Engineer: The target is protein E6 from Taupapillomavirus 1: MAKPMRIRSLCEETGSTASSILISCIFCLKLLTEEEKLLFDRKFLSLVWRGDSPFGICERCCWQRAQLDCILNRDCCLEADGVQALFQRPLCSLIVRCMCCLRPLSLEEKNWCAATGQTFMLVRRHWRSTCPTCLASL

The starting antibody Fv, numbered sequentially along each chain, is: VH: EVQLVESGAEVKKPGASVKVSCKASGYTSTNSLVTWVRQAPGQGLEWMGWIRFNNGNTNYAQRLQGRVTMTTDTSTSTAYMELRSLRSDDTAVYYCARYSEELYRDGQYYGPPWGQGTLVTVSS VL: DIQMTQSPSSLSASVGDRVTITCRASQSVTRFLNWYQQKPGKAPKLLISAIKFLVSGVPSRFSGSGSGTDFTLTISSLQPDDFATYYCQQTYSSAWTFGQGTKLEIK

Predicted starting complex, target first:
Amino acid sequence: MAKPMRIRSLCEETGSTASSILISCIFCLKLLTEEEKLLFDRKFLSLVWRGDSPFGICERCCWQRAQLDCILNRDCCLEADGVQALFQRPLCSLIVRCMCCLRPLSLEEKNWCAATGQTFMLVRRHWRSTCPTCLASL
Amino acid sequence: EVQLVESGAEVKKPGASVKVSCKASGYTSTNSLVTWVRQAPGQGLEWMGWIRFNNGNTNYAQRLQGRVTMTTDTSTSTAYMELRSLRSDDTAVYYCARYSEELYRDGQYYGPPWGQGTLVTVSS
Amino acid sequence: DIQMTQSPSSLSASVGDRVTITCRASQSVTRFLNWYQQKPGKAPKLLISAIKFLVSGVPSRFSGSGSGTDFTLTISSLQPDDFATYYCQQTYSSAWTFGQGTKLEIK
Repeated sequence: MAKPMRIRSLCEETGSTASSILISCIFCLKLLTEEEKLLFDRKFLSLVWRGDSPFGICERCCWQRAQLDCILNRDCCLEADGVQALFQRPLCSLIVRCMCCLRPLSLEEKNWCAATGQTFMLVRRHWRSTCPTCLASL
Repeated sequence: EVQLVESGAEVKKPGASVKVSCKASGYTSTNSLVTWVRQAPGQGLEWMGWIRFNNGNTNYAQRLQGRVTMTTDTSTSTAYMELRSLRSDDTAVYYCARYSEELYRDGQYYGPPWGQGTLVTVSS
Repeated sequence: DIQMTQSPSSLSASVGDRVTITCRASQSVTRFLNWYQQKPGKAPKLLISAIKFLVSGVPSRFSGSGSGTDFTLTISSLQPDDFATYYCQQTYSSAWTFGQGTKLEIK
């Protein structure tokens, strides 16, 4: 049986609720709050399994690491037209993650980023932009 | 803990160049980035640019483009900022700060260390 | 470049006061907004990373909030050690920018 990647799925499998299930942050080992567990799923983040123990990421670690990662590993920033021209690839062929929550963007979200003039960053040889959900929740 | 030590204060004439060094004491990874920030007397902070150690990539403030060069020496863990064609309004304290993977550890972010600042005075 | 505008440029306050400093970006900087503290003759010190998260060792009386373009630094109960100049900074674009600073003085 495949291990669940979402906290909601793990709750269903174990008969737990978001308030009752204990999920530790992979980085700081502190327990996620109920709100953090719900936000983890809304951001489409995936649980990391160490043996039979599931781990998520808390909001503090997610936000601070995302910024530091961009500072240390950002190679360039382009608008969508620049990305497609420079790398000779359409957006549909590129994997782009949100720079805030790190989940993969759908084609619809990538097109939205292009249409609204969002920046595309090349970080660790991978593209990042800002998903509509993270931008709206700012 | 990493400390950054900058080179000493300098007095320069207009038209000269200055090169300020920023040496990390202690361990830092080669995946690091140094930013330079200056502050004229009584003024706010002005970002000058950054340089990445592992590939030498830079980005400079637009108003300094053509006058500034940032370099690194990975063997000595030292970053350099050179400002050419000095003018009197380049009189400032020049700070470096260094970001590295080690700043985030055990779930805590410690923020980048900063150099003590280097006063550069440009006078005729 | 993304312009960062702080308000007020200076203010006077007493120990125990609640102090609020604002920062406005000329375009969205997403969550890449930081707050620095600087005392005279010293290098700046990072207080808050990513809008609202305290850097290790920063007292809990400091807090940050905001969204996209509008950001706030709050000191809930001002202490003598808090009299300094405060700067916001964006790292969203490759060309970083600071706000012009807010000087917080003892009344």

Analyst: All structures and changes in binding discussed here are computational predictions, not experimental observations.

Engineer: The first round changes heavy-chain arginine 52 to tryptophan, in CDR-H2. The arginine hydrogen-bonds to the backbone of target Leu72 and lies against Asn73. What happens?

Analyst: The design ranks worse, so the starting antibody remains our reference. The tryptophan cannot be placed with confidence, which leaves its contacts unknown. A rigid ring may be a poor substitute for a long, flexible donor that reaches the target's backbone.

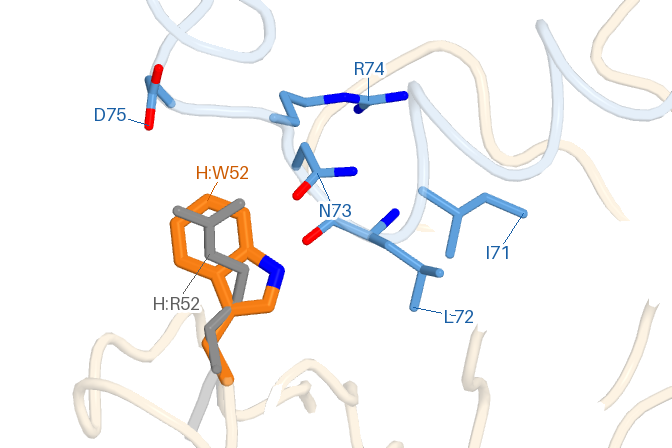
Heavy-chain arginine 52 to tryptophan near target Leu72 and Asn73, with the old side chain gray, the new one orange and target residues blue. Each close-up shows one of several predicted models, with close polar atoms joined by dashes; the discussion ignores those that don't recur across predictions.

Engineer: Next is light-chain tyrosine 92 to threonine, in CDR-L3. Its backbone hydrogen-bonds to target Arg74, and its ring rests on Met99, Thr119 and Met121.

Analyst: It ranks about the same and is not kept. Threonine preserves the backbone bond but loses the ring's contacts, suggesting that the main chain matters more here.

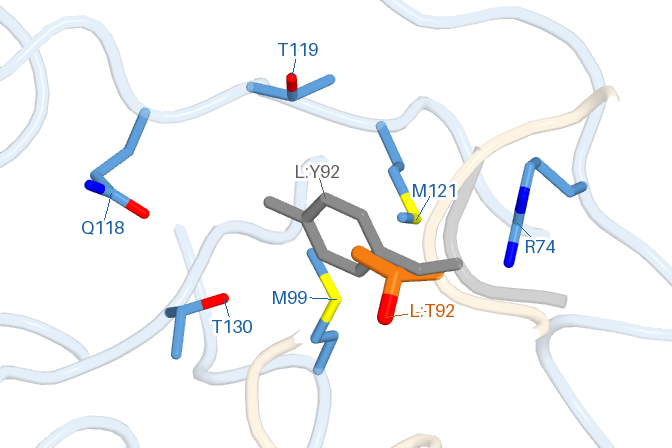
Light-chain tyrosine 92 to threonine, with target Arg74, Met99, Thr119 and Met121.

Engineer: And light-chain tyrosine 92 to methionine, replacing that same ring?

Analyst: Again the ranking is level, and tyrosine stays. Methionine holds the backbone bond to target Arg74 and touches Met99. These quite different side chains all share that bond, which probably explains the tolerance.

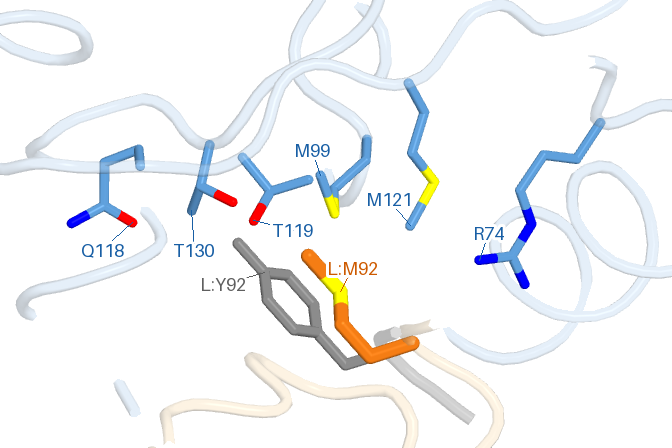
Light-chain tyrosine 92 to methionine, with target Arg74, Met99, Thr119 and Met121.

Engineer: What about light-chain serine 49 to threonine? This framework serine hydrogen-bonds to target Gln67.

Analyst: That ranks far better and becomes the reference. Threonine itself only grazes target Gln67, and light-chain Asn34 loses its bond to that residue. Meanwhile, light-chain Arg31 leaves target Cys134 and Ser137, meets Gln67, and bonds to the backbones of Trp63 and Met99. The added methyl may help indirectly by settling the neighbouring loops, since threonine's own contacts don't explain the gain.

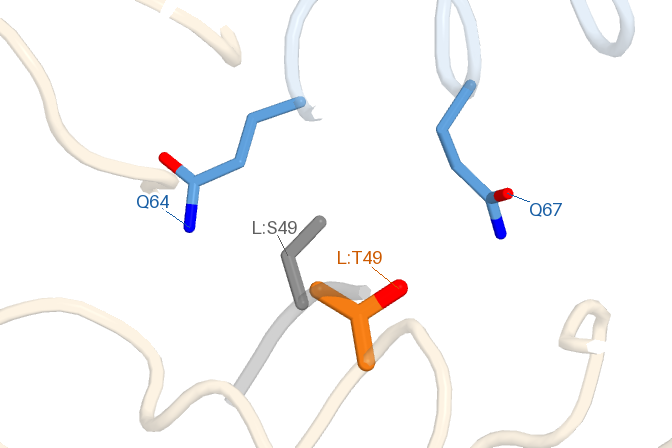
Light-chain serine 49 to threonine, with target Gln64 and Gln67.

Engineer: Now come three mutations together: heavy-chain glutamate 101 to aspartate and tyrosine 104 to tryptophan, both in CDR-H3, and light-chain arginine 31 to phenylalanine, in CDR-L1. In the reference, the glutamate forms a salt bridge with target Arg65 and touches Leu72. The tyrosine meets target Phe27, Cys61, Gln64 and Arg65. The arginine contacts target Trp63, Gln67, Met99, Cys100 and Leu138, partly through hydrogen bonds.

Analyst: The combination ranks better, and all three carry forward. Aspartate keeps the salt bridge, while tryptophan covers target Phe27, Gln64, Arg65 and Leu68. Phenylalanine nestles against target Trp63, Ala66, Gln67, Met99 and Cys100, and its backbone bonds to Gln67. That largely nonpolar patch plausibly suits an aromatic ring, but no single mutation can take the credit.

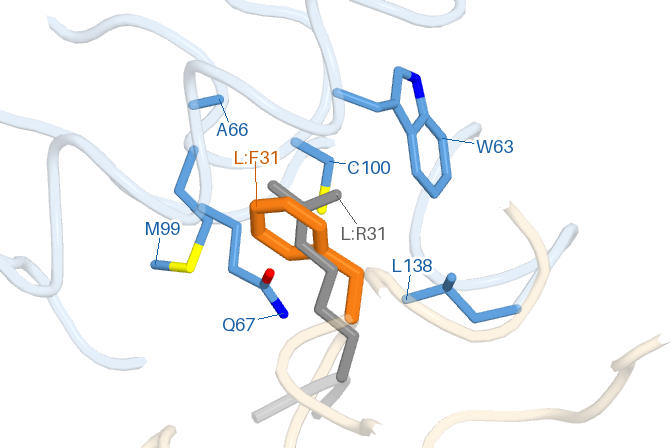
Light-chain arginine 31 to phenylalanine, with target Trp63, Ala66, Gln67, Met99 and Cys100.

Engineer: Next door, light-chain threonine 30 to leucine. The threonine only skims target Met99, Thr130 and Leu138.

Analyst: The ranking hardly moves, so the reference is unchanged. Leucine does lean on target Met99, but the position seems too peripheral for that to matter.

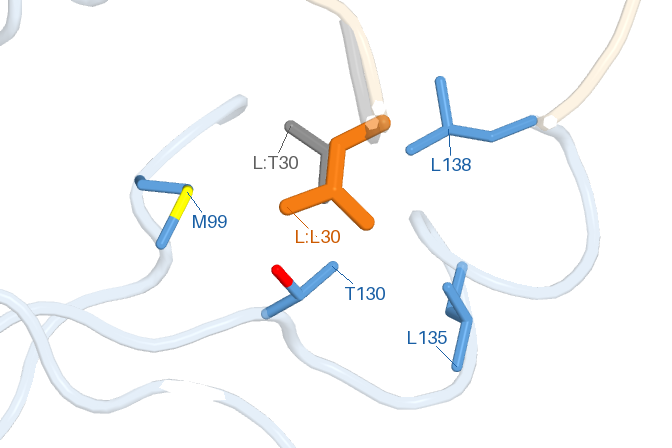
Light-chain threonine 30 to leucine, with target Met99, Thr130, Leu135 and Leu138.

Engineer: How does light-chain leucine 54 to glutamine fare? It sits in CDR-L2, with its backbone hydrogen-bonded to target Arg60.

Analyst: It ranks about even, and leucine stays. Glutamine makes the same backbone bond, so side-chain identity probably counts for little.

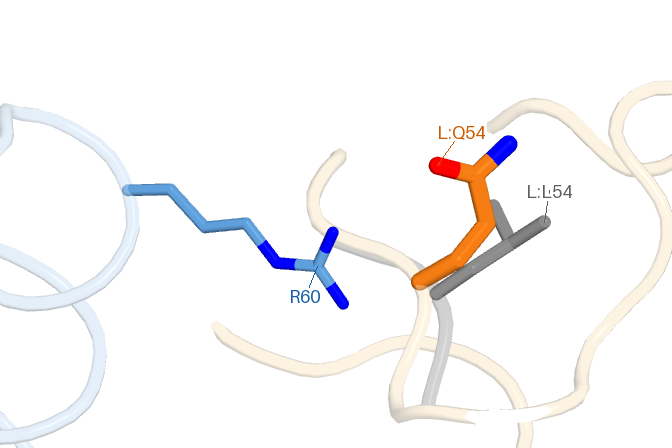
Light-chain leucine 54 to glutamine, with target Arg60.

Engineer: This round combines heavy-chain arginine 52 to lysine, heavy-chain tryptophan 104 to tyrosine and light-chain phenylalanine 31 to methionine. The arginine now bonds to the backbones of target Ile71, Leu72 and Arg74. The tryptophan covers target Phe27, Gln64, Arg65 and Leu68, and the phenylalanine occupies the patch around Trp63 and Met99.

Analyst: Together they rank worse and are dropped. Lysine retains only the bond to target Arg74, and tyrosine reaches just Phe27 and Cys61. Methionine keeps much of its patch but loses target Met99 and the backbone bond to Gln67. Heavy-chain Asp101 also gives up its salt bridge. Lysine's less extensive hydrogen bonding and the reduced ring surface could each contribute, but this round cannot separate them.

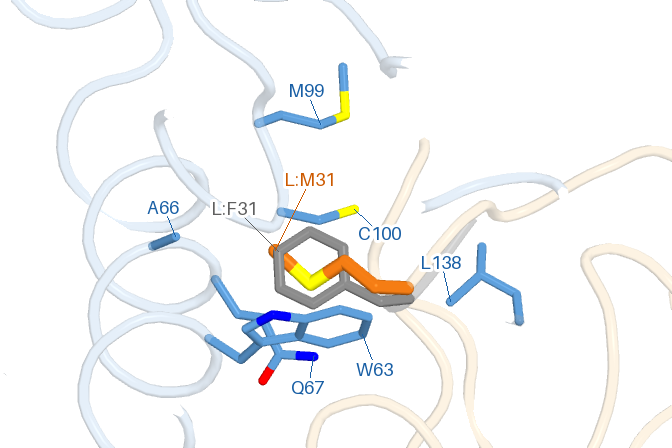
Light-chain phenylalanine 31 to methionine, with target Trp63, Ala66, Gln67, Met99 and Cys100.

Engineer: Then heavy-chain glutamine 108 to lysine, in CDR-H3. The glutamine has no consistent contact with the target.

Analyst: This one ranks better, giving us a new reference. Lysine makes only a glancing contact with target Phe27. However, heavy-chain Trp104 gains contact with target Cys28 and a hydrogen bond to Gln64, and light-chain Ala50 meets target Trp63, while some contacts with Leu68 and Arg65 disappear. A shift in how the loop sits is a possible explanation.

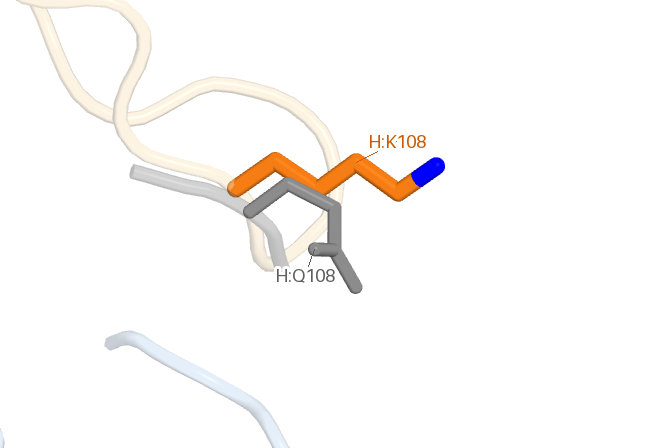
Heavy-chain glutamine 108 to lysine, with no target residue near enough to be drawn.

Engineer: What about light-chain threonine 49 to serine? In the current reference, the threonine hydrogen-bonds to target Gln67.

Analyst: Serine ranks worse, so threonine remains. The serine bonds to target Gln64 instead, and heavy-chain Trp104 loses its Cys28 contact and Gln64 bond. Threonine is thus preferred in both backgrounds, perhaps because its branched shape steadies this region.

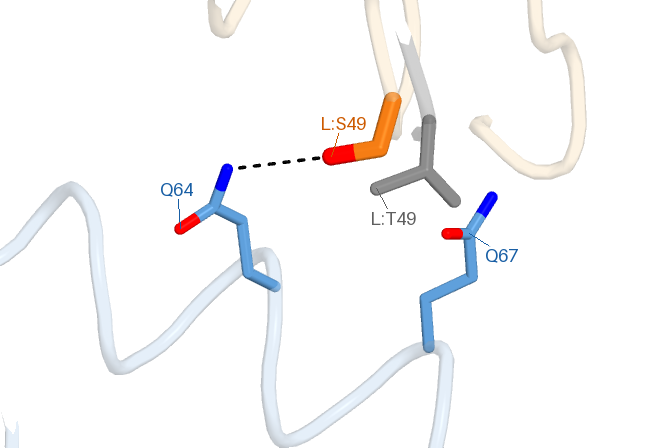
Light-chain threonine 49 to serine, with target Gln64 and Gln67.

Engineer: Back in CDR-H3, heavy-chain tyrosine 109 to glutamine. The tyrosine lies against target Gln64.

Analyst: The design ranks far worse, and we keep tyrosine. Glutamine scarcely reaches target Gln64. Heavy-chain Trp104 loses its bond to that residue, and light-chain Ala50 loses its backbone bond to target Trp63. The ring may brace its neighbours against the target helix in a way a flexible amide cannot.

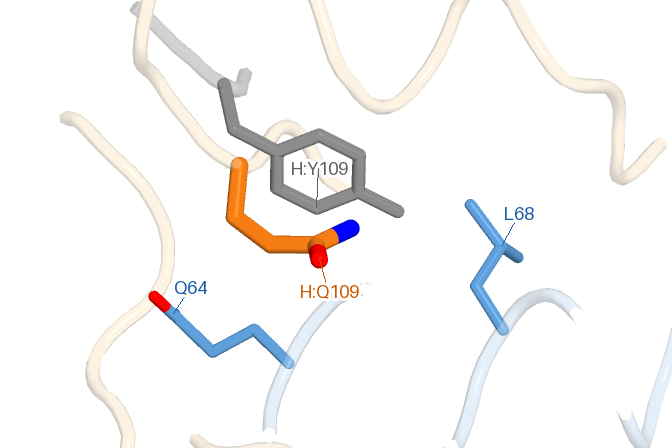
Heavy-chain tyrosine 109 to glutamine, with target Gln64 and Leu68.

Engineer: And heavy-chain serine 32 to alanine, in CDR-H1? The serine just brushes target Leu72.

Analyst: It ranks essentially the same and is not adopted. Alanine brushes the same leucine, so the hydroxyl appears dispensable.

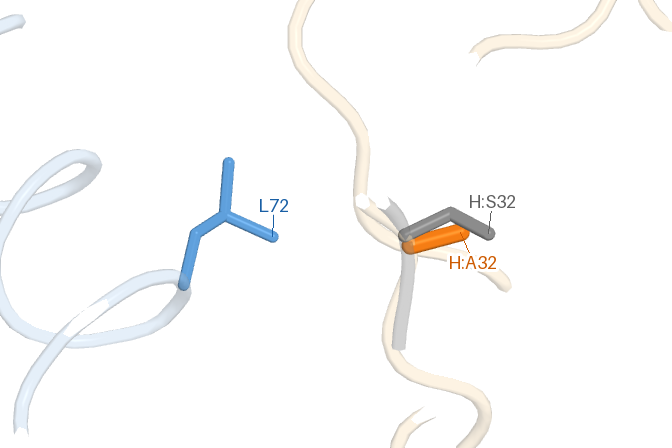
Heavy-chain serine 32 to alanine, with target Leu72.

Engineer: Next, light-chain phenylalanine 53 to leucine, in CDR-L2. The ring rests against target Arg60 and Gln64.

Analyst: Leucine ranks worse, leaving the reference as it is. It still meets both target residues and adds Trp63, though heavy-chain Trp104 loses its contacts with target Cys28 and Cys61 and its bond to Gln64. A flat aromatic face may suit the arginine and glutamine side chains better than a branched aliphatic one.

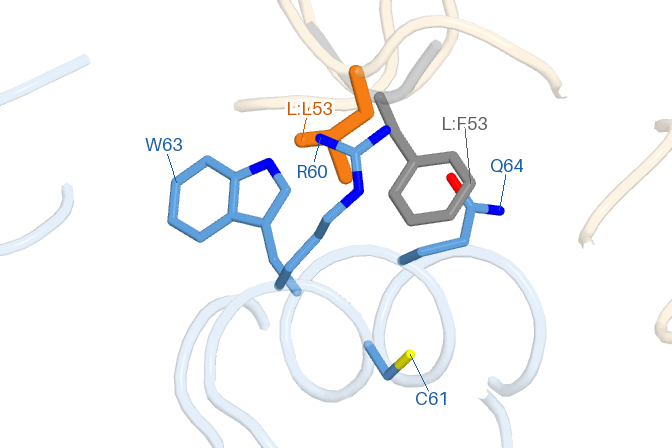
Light-chain phenylalanine 53 to leucine, with target Arg60, Cys61, Trp63 and Gln64.

Engineer: What happens with light-chain tryptophan 96 to tyrosine? This CDR-L3 residue presses against target Ile71.

Analyst: It ranks far worse, so tryptophan stays. Tyrosine hardly reaches the isoleucine, and heavy-chain Trp104 again loses target Cys28 and Cys61. The larger indole is probably needed to cover that hydrophobic side chain.

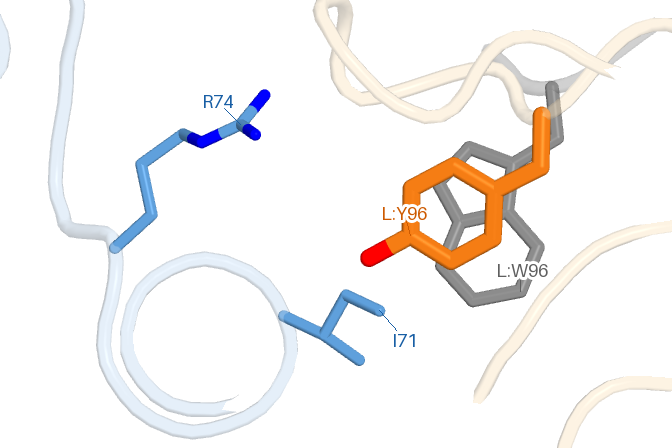
Light-chain tryptophan 96 to tyrosine, with target Ile71 and Arg74.

Engineer: In the same loop, light-chain threonine 91 to glutamate. The threonine's backbone hydrogen-bonds to target Arg74.

Analyst: Glutamate ranks far worse and is discarded. It keeps that bond, adds one to target Gln67 and touches Ile71, so its own contacts don't explain the drop. One possibility is that burying a carboxylate beside an isoleucine, without a salt bridge, costs more than the new contacts return.

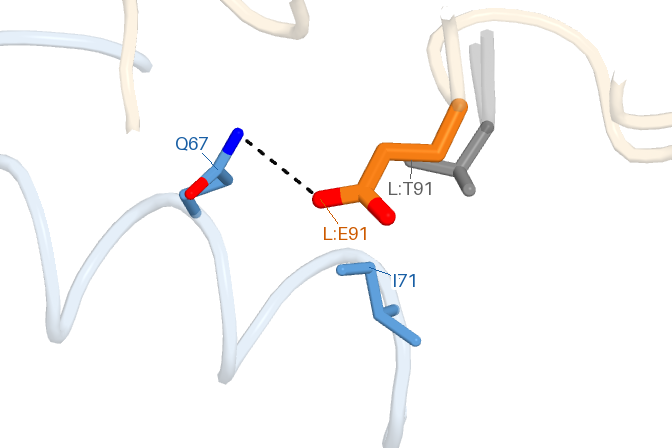
Light-chain threonine 91 to glutamate, with target Gln67 and Ile71.

Engineer: Which design comes out on top?

Analyst: The reference from round nine, which ranks far better than the start and has a confidently predicted interface. It carries heavy-chain Asp101, Trp104 and Lys108, with light-chain Phe31 and Thr49: VH: EVQLVESGAEVKKPGASVKVSCKASGYTSTNSLVTWVRQAPGQGLEWMGWIRFNNGNTNYAQRLQGRVTMTTDTSTSTAYMELRSLRSDDTAVYYCARYSDELWRDGKYYGPPWGQGTLVTVSS VL: DIQMTQSPSSLSASVGDRVTITCRASQSVTFFLNWYQQKPGKAPKLLITAIKFLVSGVPSRFSGSGSGTDFTLTISSLQPDDFATYYCQQTYSSAWTFGQGTKLEIK

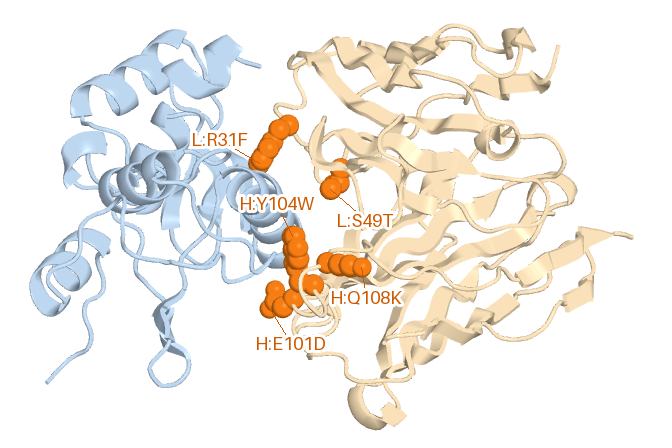
The whole final complex, with the target pale blue, the binder pale orange and side chains that differ from the start as orange spheres.

Engineer: So what does this target want from a binder?

Analyst: The predictions favor aromatic side chains along the target helix from Arg60 to Asn73. Light-chain Trp96 covers target Ile71, heavy-chain Tyr109 meets target Gln64, and light-chain Phe53 lies against target Arg60 and Gln64. Light-chain Phe31 beside target Trp63 and Met99, and heavy-chain Trp104 beside target Phe27, fit this pattern, though their support comes only from combined mutations.

Among polar residues, the predictions favor heavy-chain Arg52 for reaching the target backbone near Leu72, and light-chain Thr49 by target Gln67. Heavy-chain Lys108 seems to help indirectly. Light-chain positions 30, 54 and 92 and heavy-chain position 32 tolerate the substitutions tried.

They disfavor shrinking or removing the key rings, putting tryptophan at heavy-chain 52, or placing glutamate at light-chain 91, where even added contacts come with weaker predicted binding.